Scientist: The target is a MoaD/ThiS family protein from Ignisphaera aggregans, possibly a single domain of it: MNCIAKIKFLGRFKADVGFSSIDISIQGRTPIKSLLKELRQSYKTLSEVIDEDGTPRYDIMILINGVDINVVENLDELYIEDSDEILLVPITHGGSI

The starting antibody Fv is: VH: EVQLQQSGGELAKPGASVKMSCKSSGYTFAFQATHWAKQAAGAGLEWIGYIIPLSGSTAYNAAFKGKATLAADKSSSTAYMAAAALTSEDSAVYYCARGKRSELAYWGQGTTLTVSS VL: DVLMTQAPLTLPVSLGDQASISCRSSQALLNSNGNSLLEWYLQKPGQSPALLIYKASNRASGVPDRFSGSGSGTDFTLKISRVEAEDLGVYYCFQNFFNPRTFGGGTKLEIK

Computed backbone of the complex, before any changes:
């Protein structure tokens, strides 16, 4: 089946990217790091919060269906599937601006 | 706004192969499937298949399995369709189309392939 | 494969007439959200196909409101409330849910 997942952008990411959400075509499973690498490549402002290999930095929270991906020990084995919602949330540590 | 620019028309001999391209403007090429369709002269639209550039995943109409090969180059935002072992039955206009979401909101201008009989 | 059957194959009209085109799928096109993934395209003479309707009933951007889509599951209808000269061409339904994706055979809207 051709499947659709959705990326949602909150806070400053919404303004930075210019969309509140993007739909993604998927077939079967897609590694989350592949998606994050492509987002970084497609949107300059996301290069500040996503490393070249698709690893998120500490100043971004990424939720798949409401679950923070940081609870996963091996990000390389984390996938997105049909109807998944991926939420990108900017975060600030230590109250800095 | 996405625009799809297809490569120029092709004239081929039977038994040859061709490779046609579909260049997408804009910044969402990797995230959406690029579909391909065939329309022979006086005929309806026939779905060939798609490729999802992000994953490399493809799907094909069984009638085109082994005939058509779909590829994508994310760095140039370009999709490709190769067709092999050409016959006069392959003479047609070939369209690429791309979704805004899943629906095919963006269409190329078509590439005419003529295979001499 | 999902068979998409359109009727009629040719629809002669006078300008200003209402037109109605049917499309039937051999399988239900409902996704888990209740949306029927059925699209309508118009191919005007000498042009590429253009999206008119998606999810059975949603008009694409720039499509006049004289076009309306209806139906769910297996039976779908495209209506044109008052046909204009620019509406002439071949209409295709397309199911975008199952692989392989499939087009209907087309309906040619032409002047009597």
């Amino acid at each position: 089946m051709n499947c659709i997942a959705k990326i949602k952008f909150l806070g400053r990411f919404k303004a930075d990217v210019g969309f509140s959400s993007i739909d993604i075509s998927i077939q079967g499973r897609t590694p989350i790091k592949s998606l994050l690498k492509e987002l970084r490549q497609s949107y300059k402002t996301l290069s500040e919060v996503i490393d070249e290999d698709g690893t998120p930095r500490y100043d971004i929270m990424i939720l798949i269906n409401g679950v923070d991906i940081n609870v996963v020990e091996n990000l390389d084995e984390l996938y997105i599937e049909d109807s998944d919602e991926i939420l990108l949330v900017p975060i600030t540590h230590g109250g800095s601006i | 706004e996405v625009q799809l620019q297809q490569s120029g028309g092709e004239l081929a001999k039977p038994g040859a192969s061709v490779k046609m391209s579909c260049k997408s403007s804009g910044y969402t090429f990797a995230f959406q499937a690029t579909h391909w369709a065939k329309q022979a002269a006086g005929a309806g639209l026939e779905w060939i298949g798609y490729i999802i550039p992000l994953s490399g995943s493809t799907a094909y109409n069984a009638a085109f399995k082994g005939k058509a090969t779909l590829a994508a180059d994310k760095s140039s935002s370009t999709a490709y369709m190769a067709a092999a072992a050409l016959t006069s039955e392959d003479s047609a206009v070939y369209y690429c189309a791309r979704g805004k979401r899943s629906e095919l909101a963006y269409w190329g201008q078509g590439t005419t392939l003529t295979v001499s009989s | 494969d999902v068979l998409m059957t359109q009727a009629p194959l040719t629809l002669p009209v006078s300008l200003g007439d209402q037109a109605s085109i049917s499309c039937r799928s051999s399988q239900a096109l409902l996704n888990s959200n209740g949306n029927s993934l059925l699209e309508w395209y118009l191919q005007k003479p000498g042009q590429s196909p253009a999206l008119l309707i998606y999810k059975a009933s949603n008009r694409a951007s720039g499509v006049p409101d004289r076009f309306s889509g209806s139906g769910s599951g297996t039976d779908f209808t495209l209506k044109i409330s008052r046909v204009e000269a620019e509406d002439l061409g071949v209409y295709y339904c397309f199911q975008n849910f199952f692989n392989p994706r499939t087009f209907g055979g087309g309906t040619k809207l032409e002047i009597k």

What is the site like?

Colleague: It spans a strand at target I22 to S25, the loop after it, a helix face around L35, E38 and L39, and the N-terminus. Heavy (HC) and light (LC) chains are each numbered sequentially. All structures and outcomes here are model predictions, untested by experiment.

Scientist: The starting design has no reliable pose, so its contacts are unknown. What happens to binding in the HC A30→R variant, in CDR-H1?

Colleague: It likely goes down. The pose stays uncertain, so no contact explains why.

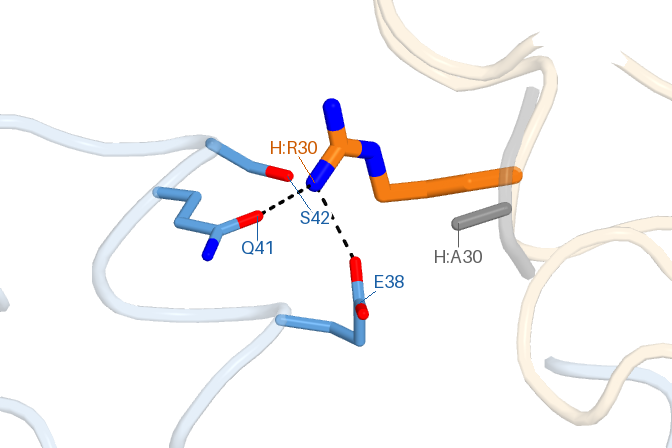
HC A30→R with target E38, Q41 and S42, showing the old side chain in gray, the new in orange and target residues in blue. The close-ups each come from a single predicted structure, whose polar contacts are dashed; the description keeps to bonds found in a majority of the models.

Scientist: So if I introduce HC Q32→S + HC I52→W, in CDR-H1 and CDR-H2, does binding go down?

Colleague: Yes, it is predicted to drop, still without a dependable pose. One side chain shrinks and the other grows, and their effects can't be separated.

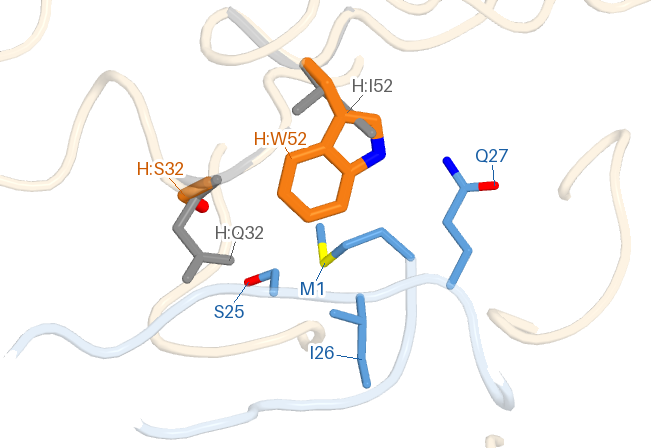
HC Q32→S + HC I52→W with target M1, S25, I26 and Q27, the old binder laid onto the new pose.

Scientist: How would you describe the impact of HC I52→L on binding?

Colleague: Negative, most likely. The pose remains unresolved. Leucine is just as hydrophobic but branches differently, so shape may matter here.

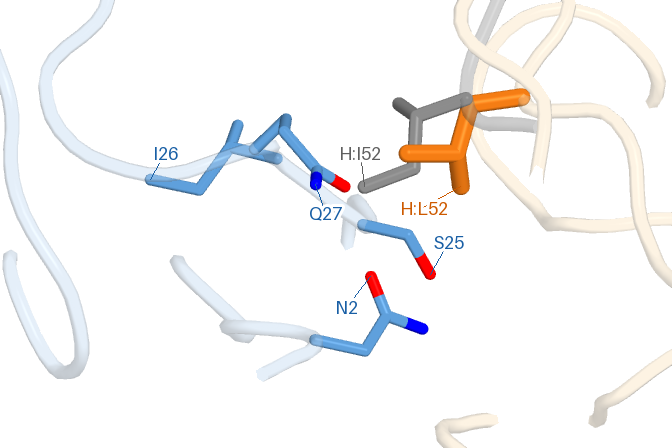
HC I52→L with target N2, S25, I26 and Q27.

Scientist: Does HC F31→M, in CDR-H1, strengthen or weaken the complex?

Colleague: It is expected to weaken it. A flexible chain replaces a flat ring, but there are no trustworthy contacts to interpret.

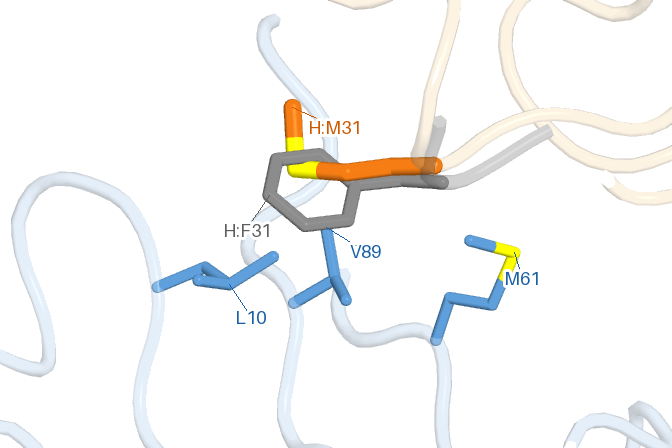
HC F31→M with target L10, M61 and V89, the old binder laid onto the new pose.

Scientist: What happens to binding with HC A33→L, in the same loop?

Colleague: It likely falls. The extra bulk may be hard to accommodate, though the placement is too uncertain to tell.

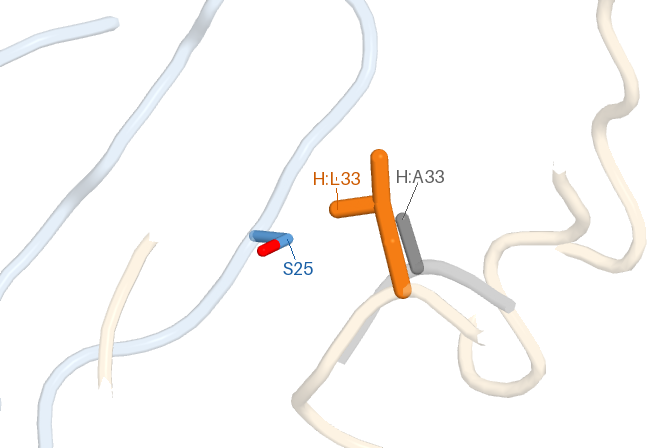
HC A33→L with target S25.

Scientist: So if I introduce HC F31→L + HC A33→M, does binding go down?

Colleague: Yes, predicted binding drops, and the pose stays unsettled. This echoes the single mutations at these positions, without showing which is responsible.

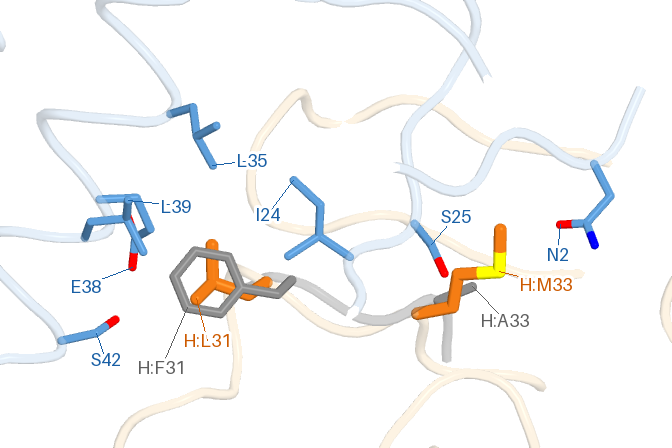
HC F31→L + HC A33→M with target N2, I24, S25, L35, E38, L39 and S42.

Scientist: How would you describe the impact of HC A30→L?

Colleague: Negative, most likely, again with no clear pose. Neither a long charged side chain nor a large hydrophobic one seems to suit this position.

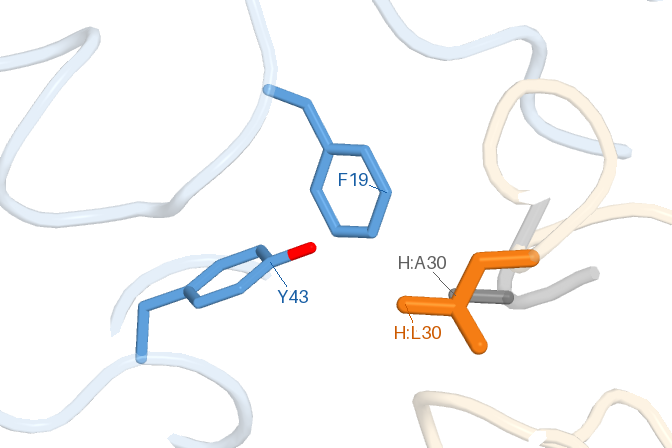
HC A30→L with target F19 and Y43, the old binder laid onto the new pose.

Scientist: Does HC A30→P + LC F98→Y, the latter in CDR-L3, strengthen or weaken the complex?

Colleague: It is predicted to strengthen it, and the pair becomes the baseline. A credible pose emerges, with HC P30 resting against target E38 and LC Y98 grazing target M1. Compact, rigid proline may steady CDR-H1 in a way arginine and leucine can't, but neither mutation is tried alone.

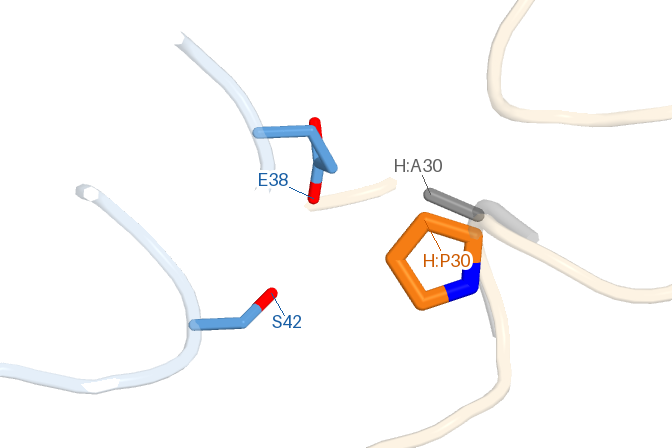
HC A30→P with target E38 and S42.

Scientist: In that baseline, HC Q32 hydrogen-bonds to the backbone of target D23. What happens to binding with HC Q32→Y?

Colleague: It likely goes down sharply, and the pose becomes unreliable. A stiff ring probably can't reproduce the glutamine amide's bond to the strand.

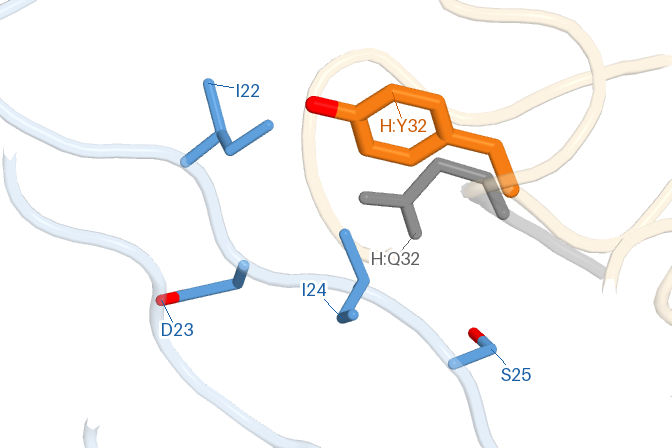
HC Q32→Y with target I22, D23, I24 and S25.

Scientist: HC A33 bonds through its backbone to target S25, and HC S55 in CDR-H2 just brushes target T30. If I introduce HC A33→Y + HC S55→T, does binding go down?

Colleague: Yes, the predicted drop is large, and the pose is lost. Tyrosine may crowd the close approach to the strand, consistent with the other enlargements at HC 33, although threonine could contribute.

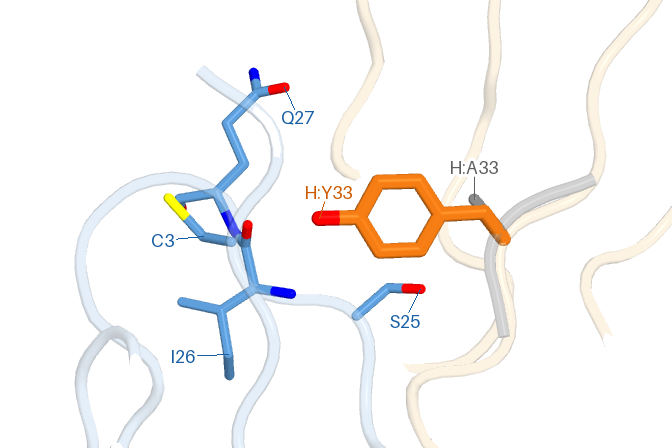
HC A33→Y with target C3, S25, I26 and Q27, the variant laid onto the earlier design's pose.

Scientist: HC F31 nestles against target I22, I24, L35, E38 and L39, and pairs backbone to backbone with S25. HC Y50 in CDR-H2 lies against target Q27 and hydrogen-bonds to it. How would you describe the impact of HC F31→Y + HC Y50→Q?

Colleague: Strongly negative, most likely, with no dependable pose left. The added hydroxyl may be unwelcome in that largely hydrophobic patch, and glutamine lacks the ring that meets Q27. Either could account for it.

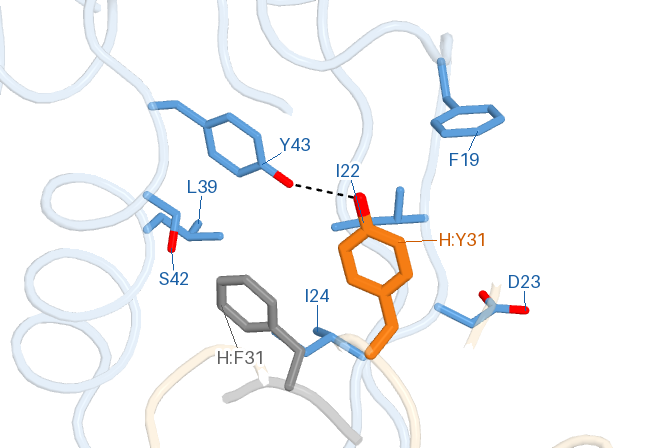
HC F31→Y with target F19, I22, D23, I24, L39, S42 and Y43.

Scientist: HC R101 in CDR-H3 presses against target D23 and forms a salt bridge with it. Does HC R101→S strengthen or weaken the complex?

Colleague: It strengthens it greatly in the predictions, and joins the baseline. Serine still touches D23 and now hydrogen-bonds to it. The gain comes even though LC L37 loses contact with target N2 and LC F97 loses its backbone bond to target M1. A short hydrogen-bond donor may fit better than a long, flexible arginine.

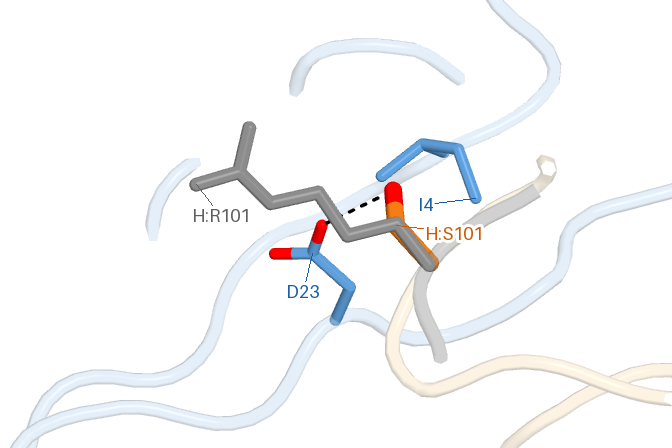
HC R101→S with target I4 and D23.

Scientist: Next door, HC K100 only skims target D23. What happens to binding with HC K100→L?

Colleague: It likely goes up, so this is carried forward too. Leucine has equally little contact with D23, so the contacts don't explain the gain.

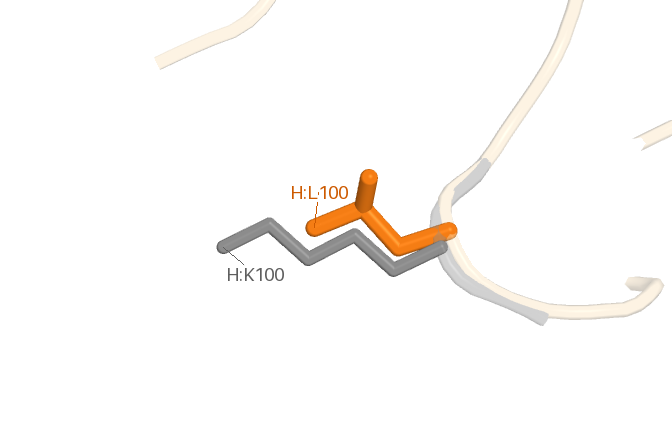
HC K100→L, with no target residue close enough to draw.

Scientist: HC S101 touches target D23 and hydrogen-bonds to it. If I introduce HC S101→P, does binding go down?

Colleague: Yes, it is predicted to drop steeply. Proline contacts target I4 and D23, but the hydrogen bond disappears and HC S102 loses its contact with I4. Proline has no donor and may reshape the loop, so being short apparently isn't enough.

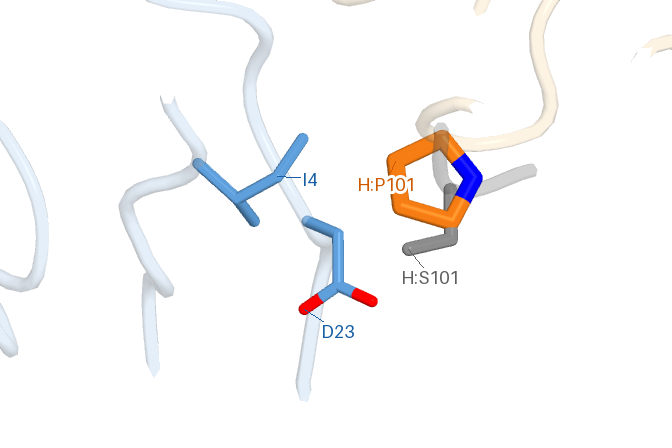
HC S101→P with target I4 and D23.

Scientist: LC S36 in CDR-L1 has no consistent target contact. How would you describe the impact of LC S36→N?

Colleague: Negligible, most likely, so the baseline keeps serine. Asparagine makes no lasting contact either, which probably explains the indifference.

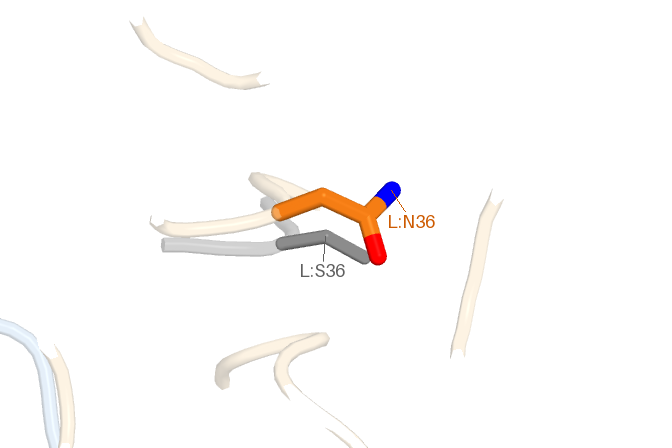
LC S36→N, with no target residue close enough to draw.

Scientist: Which design is best overall?

Colleague: The one with HC A30→P + HC K100→L + HC R101→S + LC F98→Y. It is predicted to bind far better than the start, with a well-defined interface: VH: EVQLQQSGGELAKPGASVKMSCKSSGYTFPFQATHWAKQAAGAGLEWIGYIIPLSGSTAYNAAFKGKATLAADKSSSTAYMAAAALTSEDSAVYYCARGLSSELAYWGQGTTLTVSS VL: DVLMTQAPLTLPVSLGDQASISCRSSQALLNSNGNSLLEWYLQKPGQSPALLIYKASNRASGVPDRFSGSGSGTDFTLKISRVEAEDLGVYYCFQNFYNPRTFGGGTKLEIK

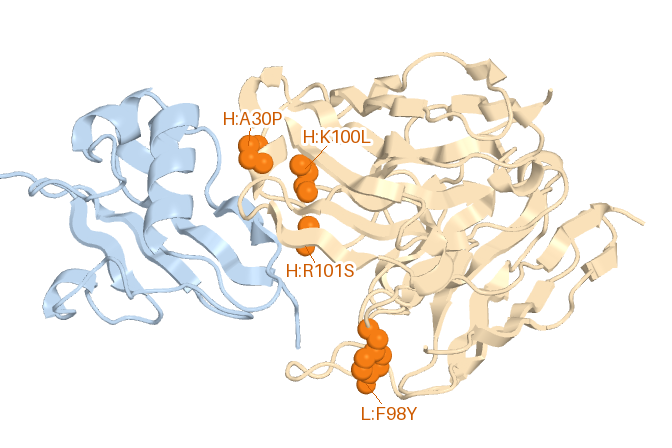
The final complex, with the target pale blue, the binder pale orange and side chains that differ from the start as orange spheres.

Scientist: So what does this target want from a binder?

Colleague: The predictions favor a CDR-H1 lying along the target strand, with phenylalanine at HC 31 against the hydrophobic patch between strand and helix, glutamine at HC 32 bonding to the D23 backbone, and a small alanine at HC 33 beside S25. They also favor proline at HC 30, though only as tried with LC Y98.

In CDR-H2, they support keeping HC I52 against target S25 and I26, and the HC Y50 ring at Q27. In CDR-H3, they favor a short donor at HC 101 for target D23, and leucine over lysine at HC 100.

Other modelled contacts are never varied. HC Y27 and T28 meet target F19, HC L54 lies on the helix, and framework HC K74 forms a salt bridge with E38. HC S102 touches target I4, while LC N31 and F97 reach the N-terminus.

The predictions argue against bulk at HC 30, 32 or 33, replacing HC F31 or I52, and proline at HC 101. Nor do they favor positive charges near target D23 simply because it is acidic.